The target is a four-helix bundle protein from a Planctomycetota bacterium, possibly a single domain of a longer chain.

Target sequence: MRCEHLVVWQRAVELVTRVYRDVEVARGESDLVRQMRSAAVSIASNIAEGCQREGDAEFAHFLSIACGSCAEVECQLRLGKRIGALRGRTLPDIIVLSQEVGWMLRALGRRVRSGNSR

Starting design, a 91-residue minibinder: SSIKTEAKRLVAEFQLEASPDEEELIKEAKESFSDLSKKELKFLKKAFEKQLKKVKKDAEADDDSDDEKEEFKEQIKTAKIAIEVIEELLA

All structures and effects on binding described here are inferred by computation, and none has been observed experimentally.

The binder meets the target mainly through helices 2, 3 and 4. Binder residues Leu25, Ala29, Phe33, Phe48, Thr78 and Ala82 gather around the target's Trp103. From helix 2, Glu28 forms salt bridges with target Arg106 and Arg110. Helix 3 runs past target Val96, Glu100 and Met104, while helix 4 reaches target residues His5 to Val7 and Arg111. This is the first working design, meaning the best so far, on which each new design is built and against which it is compared.

## Design 1: Glu40→His

With Glu40→His, computed binding goes down sharply. In helix 3 of the binder, Glu40 rests against target Val96. The edit replaces its flexible, acidic side chain with an imidazole ring, but the variant has no reliable modelled pose, so the contacts leave the drop unexplained.

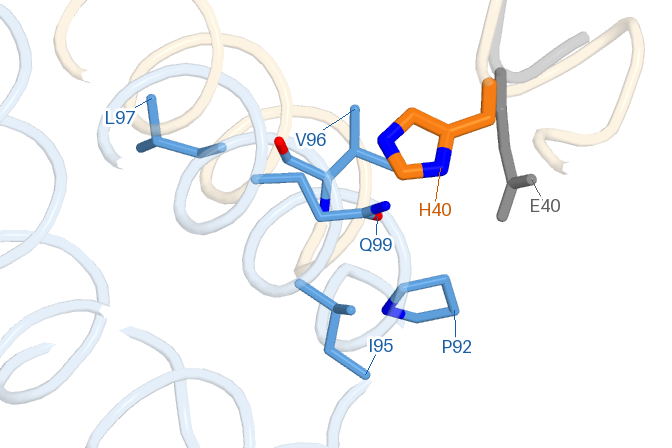
Glu40→His overlaid on the earlier pose near target Pro92, Val96 and Gln99, with the old side chain gray, the new one orange and target residues blue. In every panel, a dashed line is a polar contact in that particular model; the text follows the consensus of the predictions, so the two can differ.

## Design 2: Ser32→Met

Ser32→Met sends computed binding far down. Ser32, in helix 2, hydrogen-bonds to target Arg106 and makes a backbone hydrogen bond with target Gln99. The variant cannot be placed with confidence, though methionine's greater length and lack of a hydroxyl are plausible liabilities.

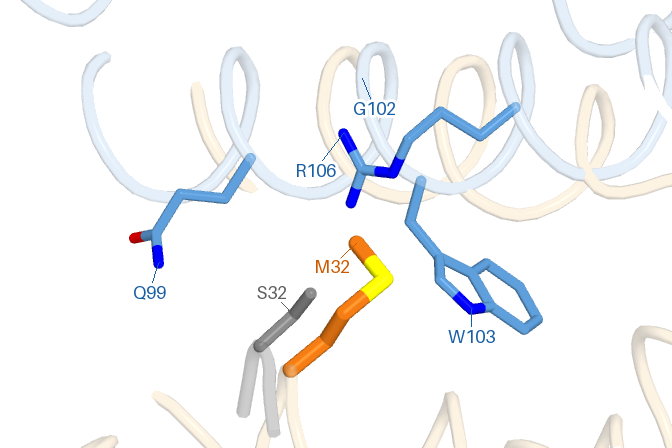
Ser32→Met superimposed on the earlier pose, with target Gln99, Trp103 and Arg106.

## Design 3: Leu44→Tyr

Computed binding goes down steeply with Leu44→Tyr. The helix 3 leucine lies against target Val96 and Glu100. No dependable pose emerges for tyrosine, whose long, rigid ring may not fit the same space.

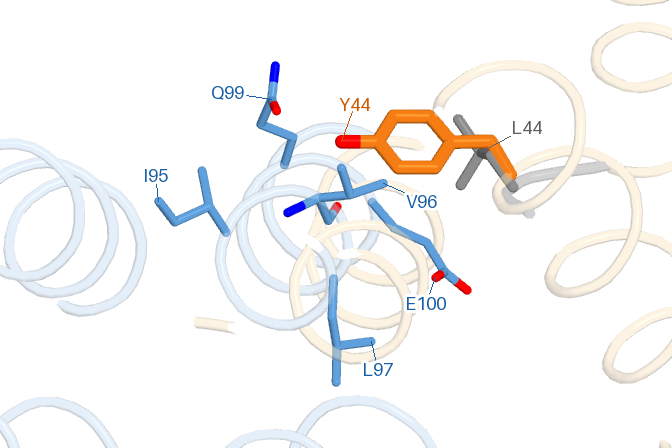
Leu44→Tyr laid onto the earlier pose beside target Val96, Gln99 and Glu100.

## Design 4: Glu28→Arg

After Glu28→Arg, computed binding goes down by a wide margin. Binder Glu28 pairs with target Arg106 and Arg110, and the edit reverses its charge. The new pose is uncertain, but repulsion in place of those salt bridges is a likely cause.

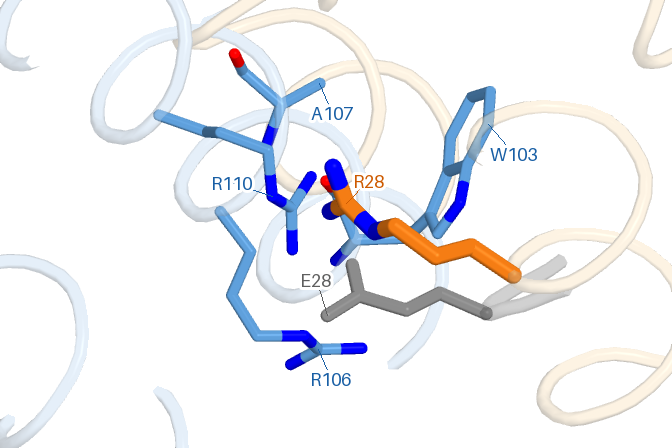
Glu28→Arg overlaid on the earlier pose, with target Trp103, Arg106 and Arg110.

## Design 5: Ala47→Ser

With Ala47→Ser, computed binding goes up. The alanine in helix 3 only grazes target Arg11 and Glu100, whereas serine hydrogen-bonds to both. A hydroxyl can donate and accept hydrogen bonds while adding little bulk, which probably suits a spot between oppositely charged residues. Ser47 enters the working design.

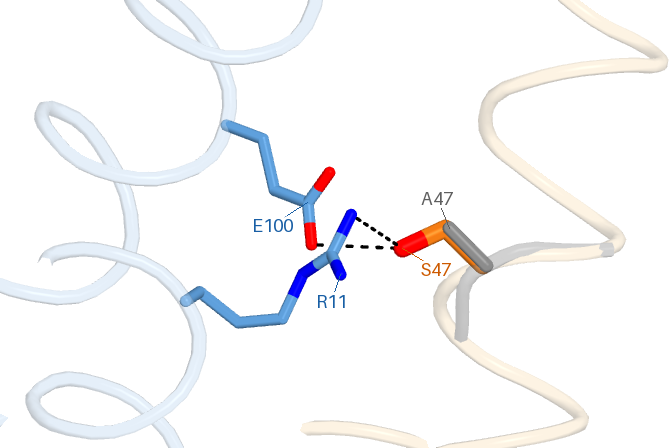
Ala47→Ser with target Arg11 and Glu100.

## Design 6: Glu40→His

Glu40→His is now made alongside Ser47, and computed binding goes up. Histidine keeps the glutamate's contact with target Val96, reaches Pro92 and hydrogen-bonds to Asp93, plausibly a better partner for imidazole than for another acid. Binder Leu36 also gains contact with Val96, while Phe43 draws back from Asp93 and Leu44 from Val96.

The same edit lowers computed binding in design 1, where Ser47 is absent. Its effect therefore appears to depend on the rest of the binder, perhaps because Ser47 steadies helix 3 on the target. His40 is carried forward.

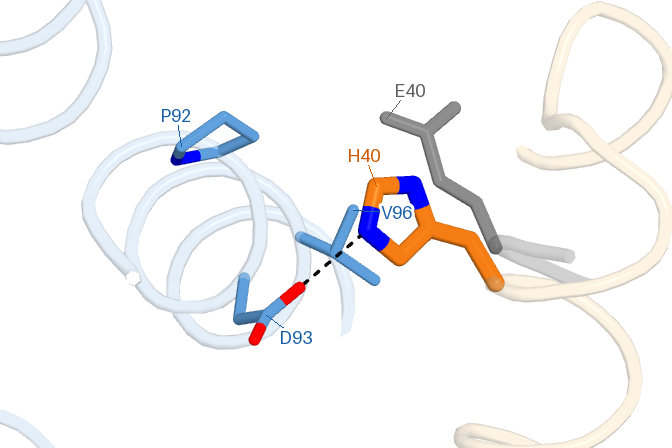
Glu40→His with target Pro92, Asp93 and Val96.

## Design 7: Glu24→Asp, Phe33→Trp, Gln51→Phe

When Glu24→Asp, Phe33→Trp and Gln51→Phe are combined, computed binding goes down heavily. In helix 2, Asp24 adds a salt bridge to the existing contact with target Arg110, and Trp33 stays against target Trp103. In helix 3, Phe51 retains only target Val7, giving up glutamine's contacts with Arg11 and Met104 and its hydrogen bond to Glu100. Binder Ser32 also loses its backbone bond to Gln99. The losses at position 51 could explain the result, but no edit is tested separately.

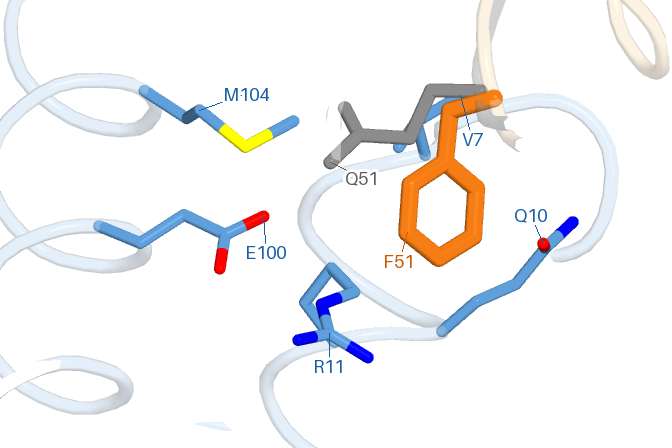
Gln51→Phe among target Val7, Arg11, Glu100 and Met104.

## Design 8: Ser32→Leu

Computed binding goes far down with Ser32→Leu, and the pose is unresolved. Like methionine, leucine is larger than serine and cannot hydrogen-bond to target Arg106 through its side chain. Together the variants suggest that this position favors a small, polar residue.

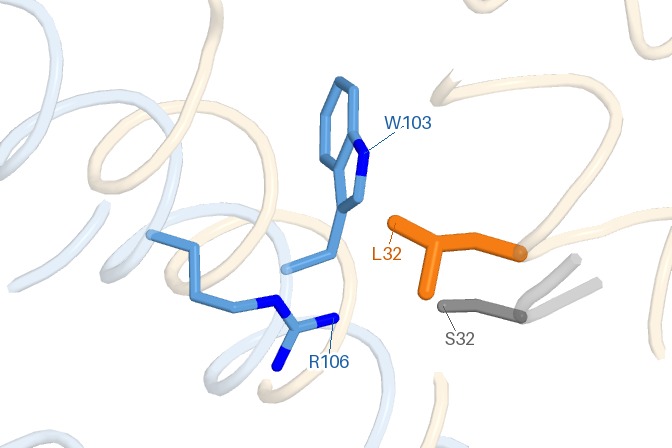
Ser32→Leu superimposed on the earlier pose near target Trp103 and Arg106.

## Design 9: Glu28→Trp

Glu28→Trp makes computed binding go down drastically, with no trustworthy pose. Tryptophan can stack against arginine, but cannot replace the salt bridges to target Arg106 and Arg110. Since both a neutral and a positive replacement fare poorly, the negative charge probably matters, although added bulk may contribute in each case.

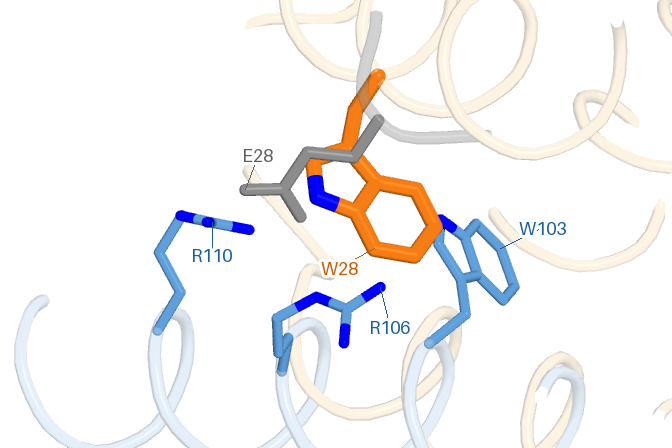
Glu28→Trp laid onto the earlier pose beside target Trp103, Arg106 and Arg110.

## Design 10: Asp21→Asn, Leu25→Phe, Gln51→Arg

Under Asp21→Asn, Leu25→Phe and Gln51→Arg, computed binding goes down sharply. In the working design, the loop residue Asp21 touches target Arg110 and hydrogen-bonds to Ser114, Leu25 lies against target Trp103 and Ala107, and Gln51 sits by target Arg11 and Glu100. The edits remove a negative charge, enlarge a hydrophobic side chain and bring a positive charge near Arg11. Any could be responsible, and the pose is too uncertain to tell.

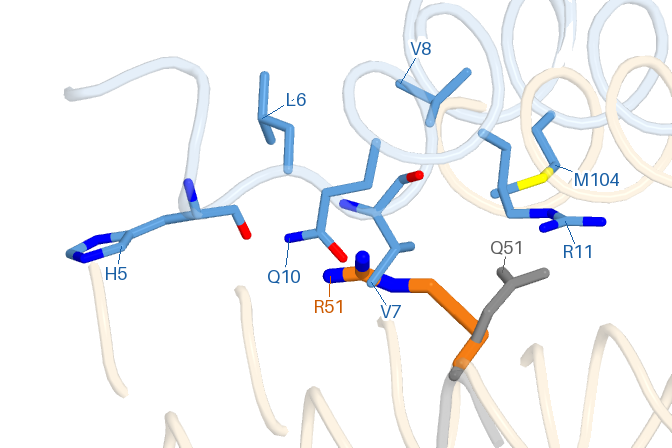
Gln51→Arg overlaid on the earlier pose, with target Val7, Gln10, Arg11 and Met104.

## Design 11: Glu74→Asp

Glu74→Asp leaves computed binding essentially unchanged. In helix 4, Glu74 touches target Arg111, though in the working design it lacks the salt bridge seen at the start. The shorter aspartate keeps the contact and forms that bridge, to no clear benefit. Either acid seems acceptable, and Glu74 stays.

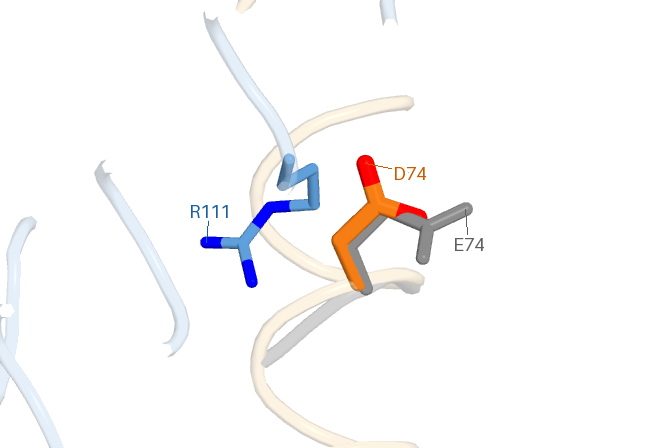
Glu74→Asp next to target Arg111.

## Design 12: Leu25→Phe, Glu28→Asp, Phe33→Ile

With Leu25→Phe, Glu28→Asp and Phe33→Ile, all in helix 2, computed binding goes down steeply. Leu25 and Phe33 both touch target Trp103, so the edits reshape the surface that holds this ring, while also shortening the acid that reaches target Arg106 and Arg110. No reliable pose separates these effects. Phe25 also appears in design 10, but is never tested alone.

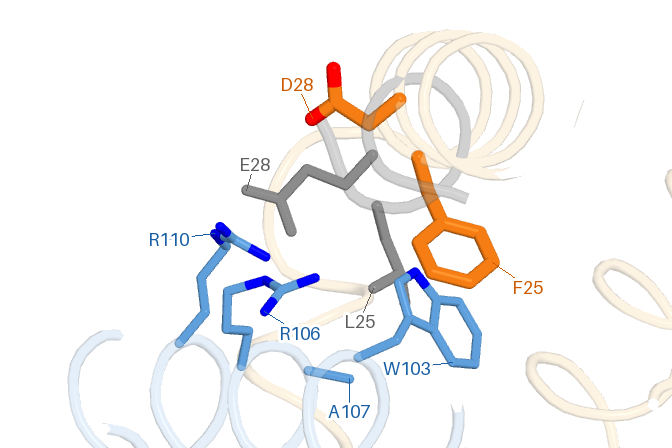
Leu25→Phe and Glu28→Asp superimposed on the earlier pose, with target Trp103, Arg106, Ala107 and Arg110.

## Design 13: Leu36→Thr

Computed binding holds about level with Leu36→Thr. Leu36, in the loop between helices 2 and 3, leans on target Val96, while the smaller threonine merely brushes Val96 and Gln99. Binder Phe33 gains contact with target Gln99 and Glu100, and His40 with Asp93, but Ser32 loses its backbone bond to Gln99. These shifts may cancel out, and Leu36 is retained.

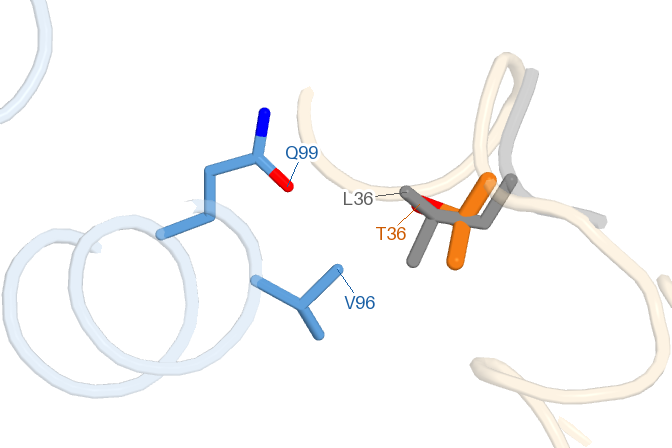
Leu36→Thr near target Val96 and Gln99.

## Design 14: Leu25→Met

After Leu25→Met, computed binding is much the same. Methionine reproduces leucine's contacts with target Trp103 and Ala107, including the backbone hydrogen bond to Trp103, although binder Asp21 slips away from Arg110. The site seems to tolerate another nonaromatic hydrophobic residue of similar size. The edit is not adopted.

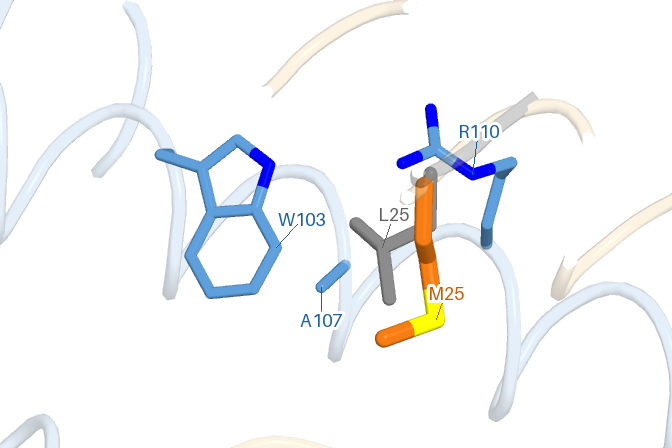
Leu25→Met with target Trp103, Ala107 and Arg110.

## Design 15: Asp21→Glu, Lys54→Tyr, Ala82→Trp

The combination of Asp21→Glu, Lys54→Tyr and Ala82→Trp sends computed binding far down. Beforehand, Asp21 meets target Arg110 and Ser114, Lys54 in helix 3 meets Gln10, and Ala82 in helix 4 meets Trp103. Tryptophan in place of so small a residue could crowd Trp103, but with several edits and no credible pose this remains conjecture.

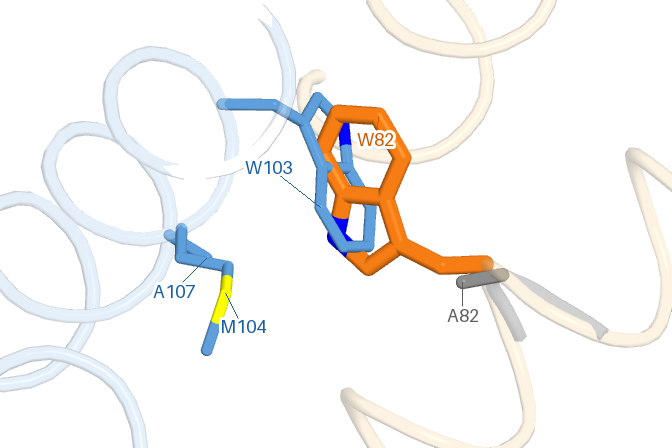
Ala82→Trp laid onto the earlier pose near target Trp103, Met104 and Ala107.

## Design 16: Leu25→Met, Phe33→Leu, His40→Gln

Computed binding goes down greatly with Leu25→Met, Phe33→Leu and His40→Gln, and the binder cannot be reliably positioned. Met25 alone is neutral in design 14, which points toward the other edits or the combination. Leu33 removes an aromatic neighbor of target Trp103, and Gln40 removes the ring that engages target Pro92, Asp93 and Val96.

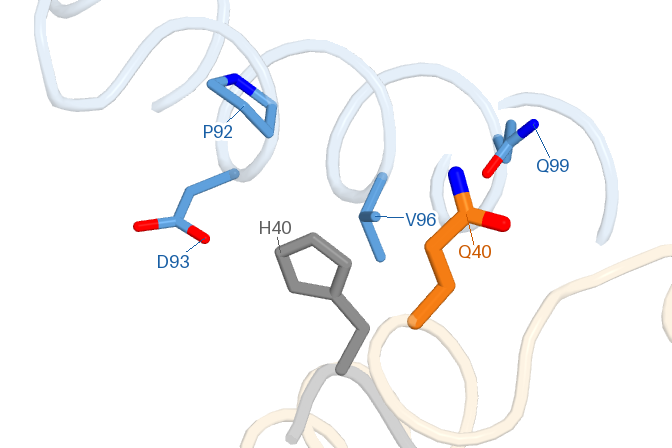
His40→Gln overlaid on the earlier pose, with target Pro92, Asp93, Val96 and Gln99.

## Design 17: Leu25→Ile, Phe43→Met, Thr78→Ile

With Leu25→Ile, Phe43→Met and Thr78→Ile, computed binding goes up. Ile25 keeps leucine's interactions with target Trp103 and Ala107 and also reaches Arg110 and Arg111. In helix 3, Met43 settles against target Asp93 and Val96, which Phe43 only skims. In helix 4, Ile78 gives up threonine's hydrogen bond to target Arg111 but lies against Trp103, Ala107, Leu108 and Arg111.

Elsewhere, binder Val55 meets target Val7, Glu74 regains its salt bridge with Arg111, and Glu71 trades Leu6 and Arg111 for a salt bridge with Arg118. Binder Glu68 loses its hydrogen bond to His5. Broader nonpolar contact probably drives the gain, though no single edit can be credited. All three are kept.

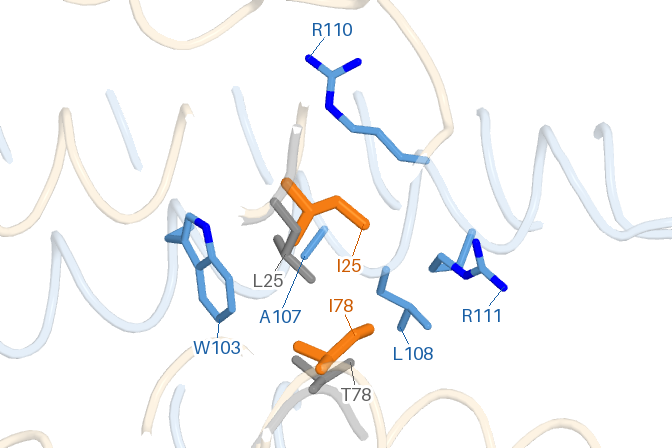
Leu25→Ile and Thr78→Ile with target Trp103, Ala107, Leu108, Arg110 and Arg111.

## What the target favors

Design 17 is the best overall, carrying Leu25→Ile, Glu40→His, Phe43→Met, Ala47→Ser and Thr78→Ile. Its computed binding is far above that of the start, and its interface is predicted with confidence.

Final design: SSIKTEAKRLVAEFQLEASPDEEEIIKEAKESFSDLSKKHLKMLKKSFEKQLKKVKKDAEADDDSDDEKEEFKEQIKIAKIAIEVIEELLA

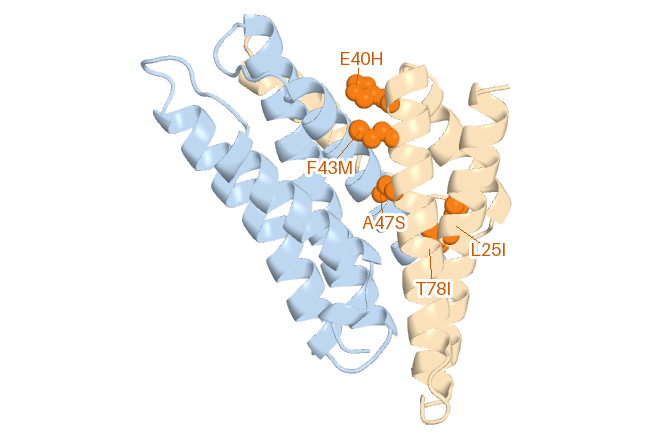
The whole final complex, with the target pale blue, the binder pale orange and side chains that differ from the start as orange spheres.

The predictions favor a close hydrophobic fit around target Trp103 and its neighbors Met104, Ala107 and Leu108. The binder supplies this with aliphatic residues at 25 and 78, phenylalanines at 33 and 48, and alanines at 29 and 82. Near target Val96, the favored set is Met43, Leu44 and His40, with the histidine helping when Ser47 is present.

Around these patches, the predictions favor polar side chains matched to the target's charges: glutamate at binder position 28 for Arg106 and Arg110, serine at 32 for Arg106, Ser47 and Gln51 for Arg11 and Glu100, and either acid at 74 for Arg111. They disfavor removing or reversing the charge at 28, large hydrophobic residues at 32, and tyrosine at 44, at least without Ser47. New aromatic bulk at 25, 33, 51 or 82 also warrants caution, although that evidence comes only from combined edits.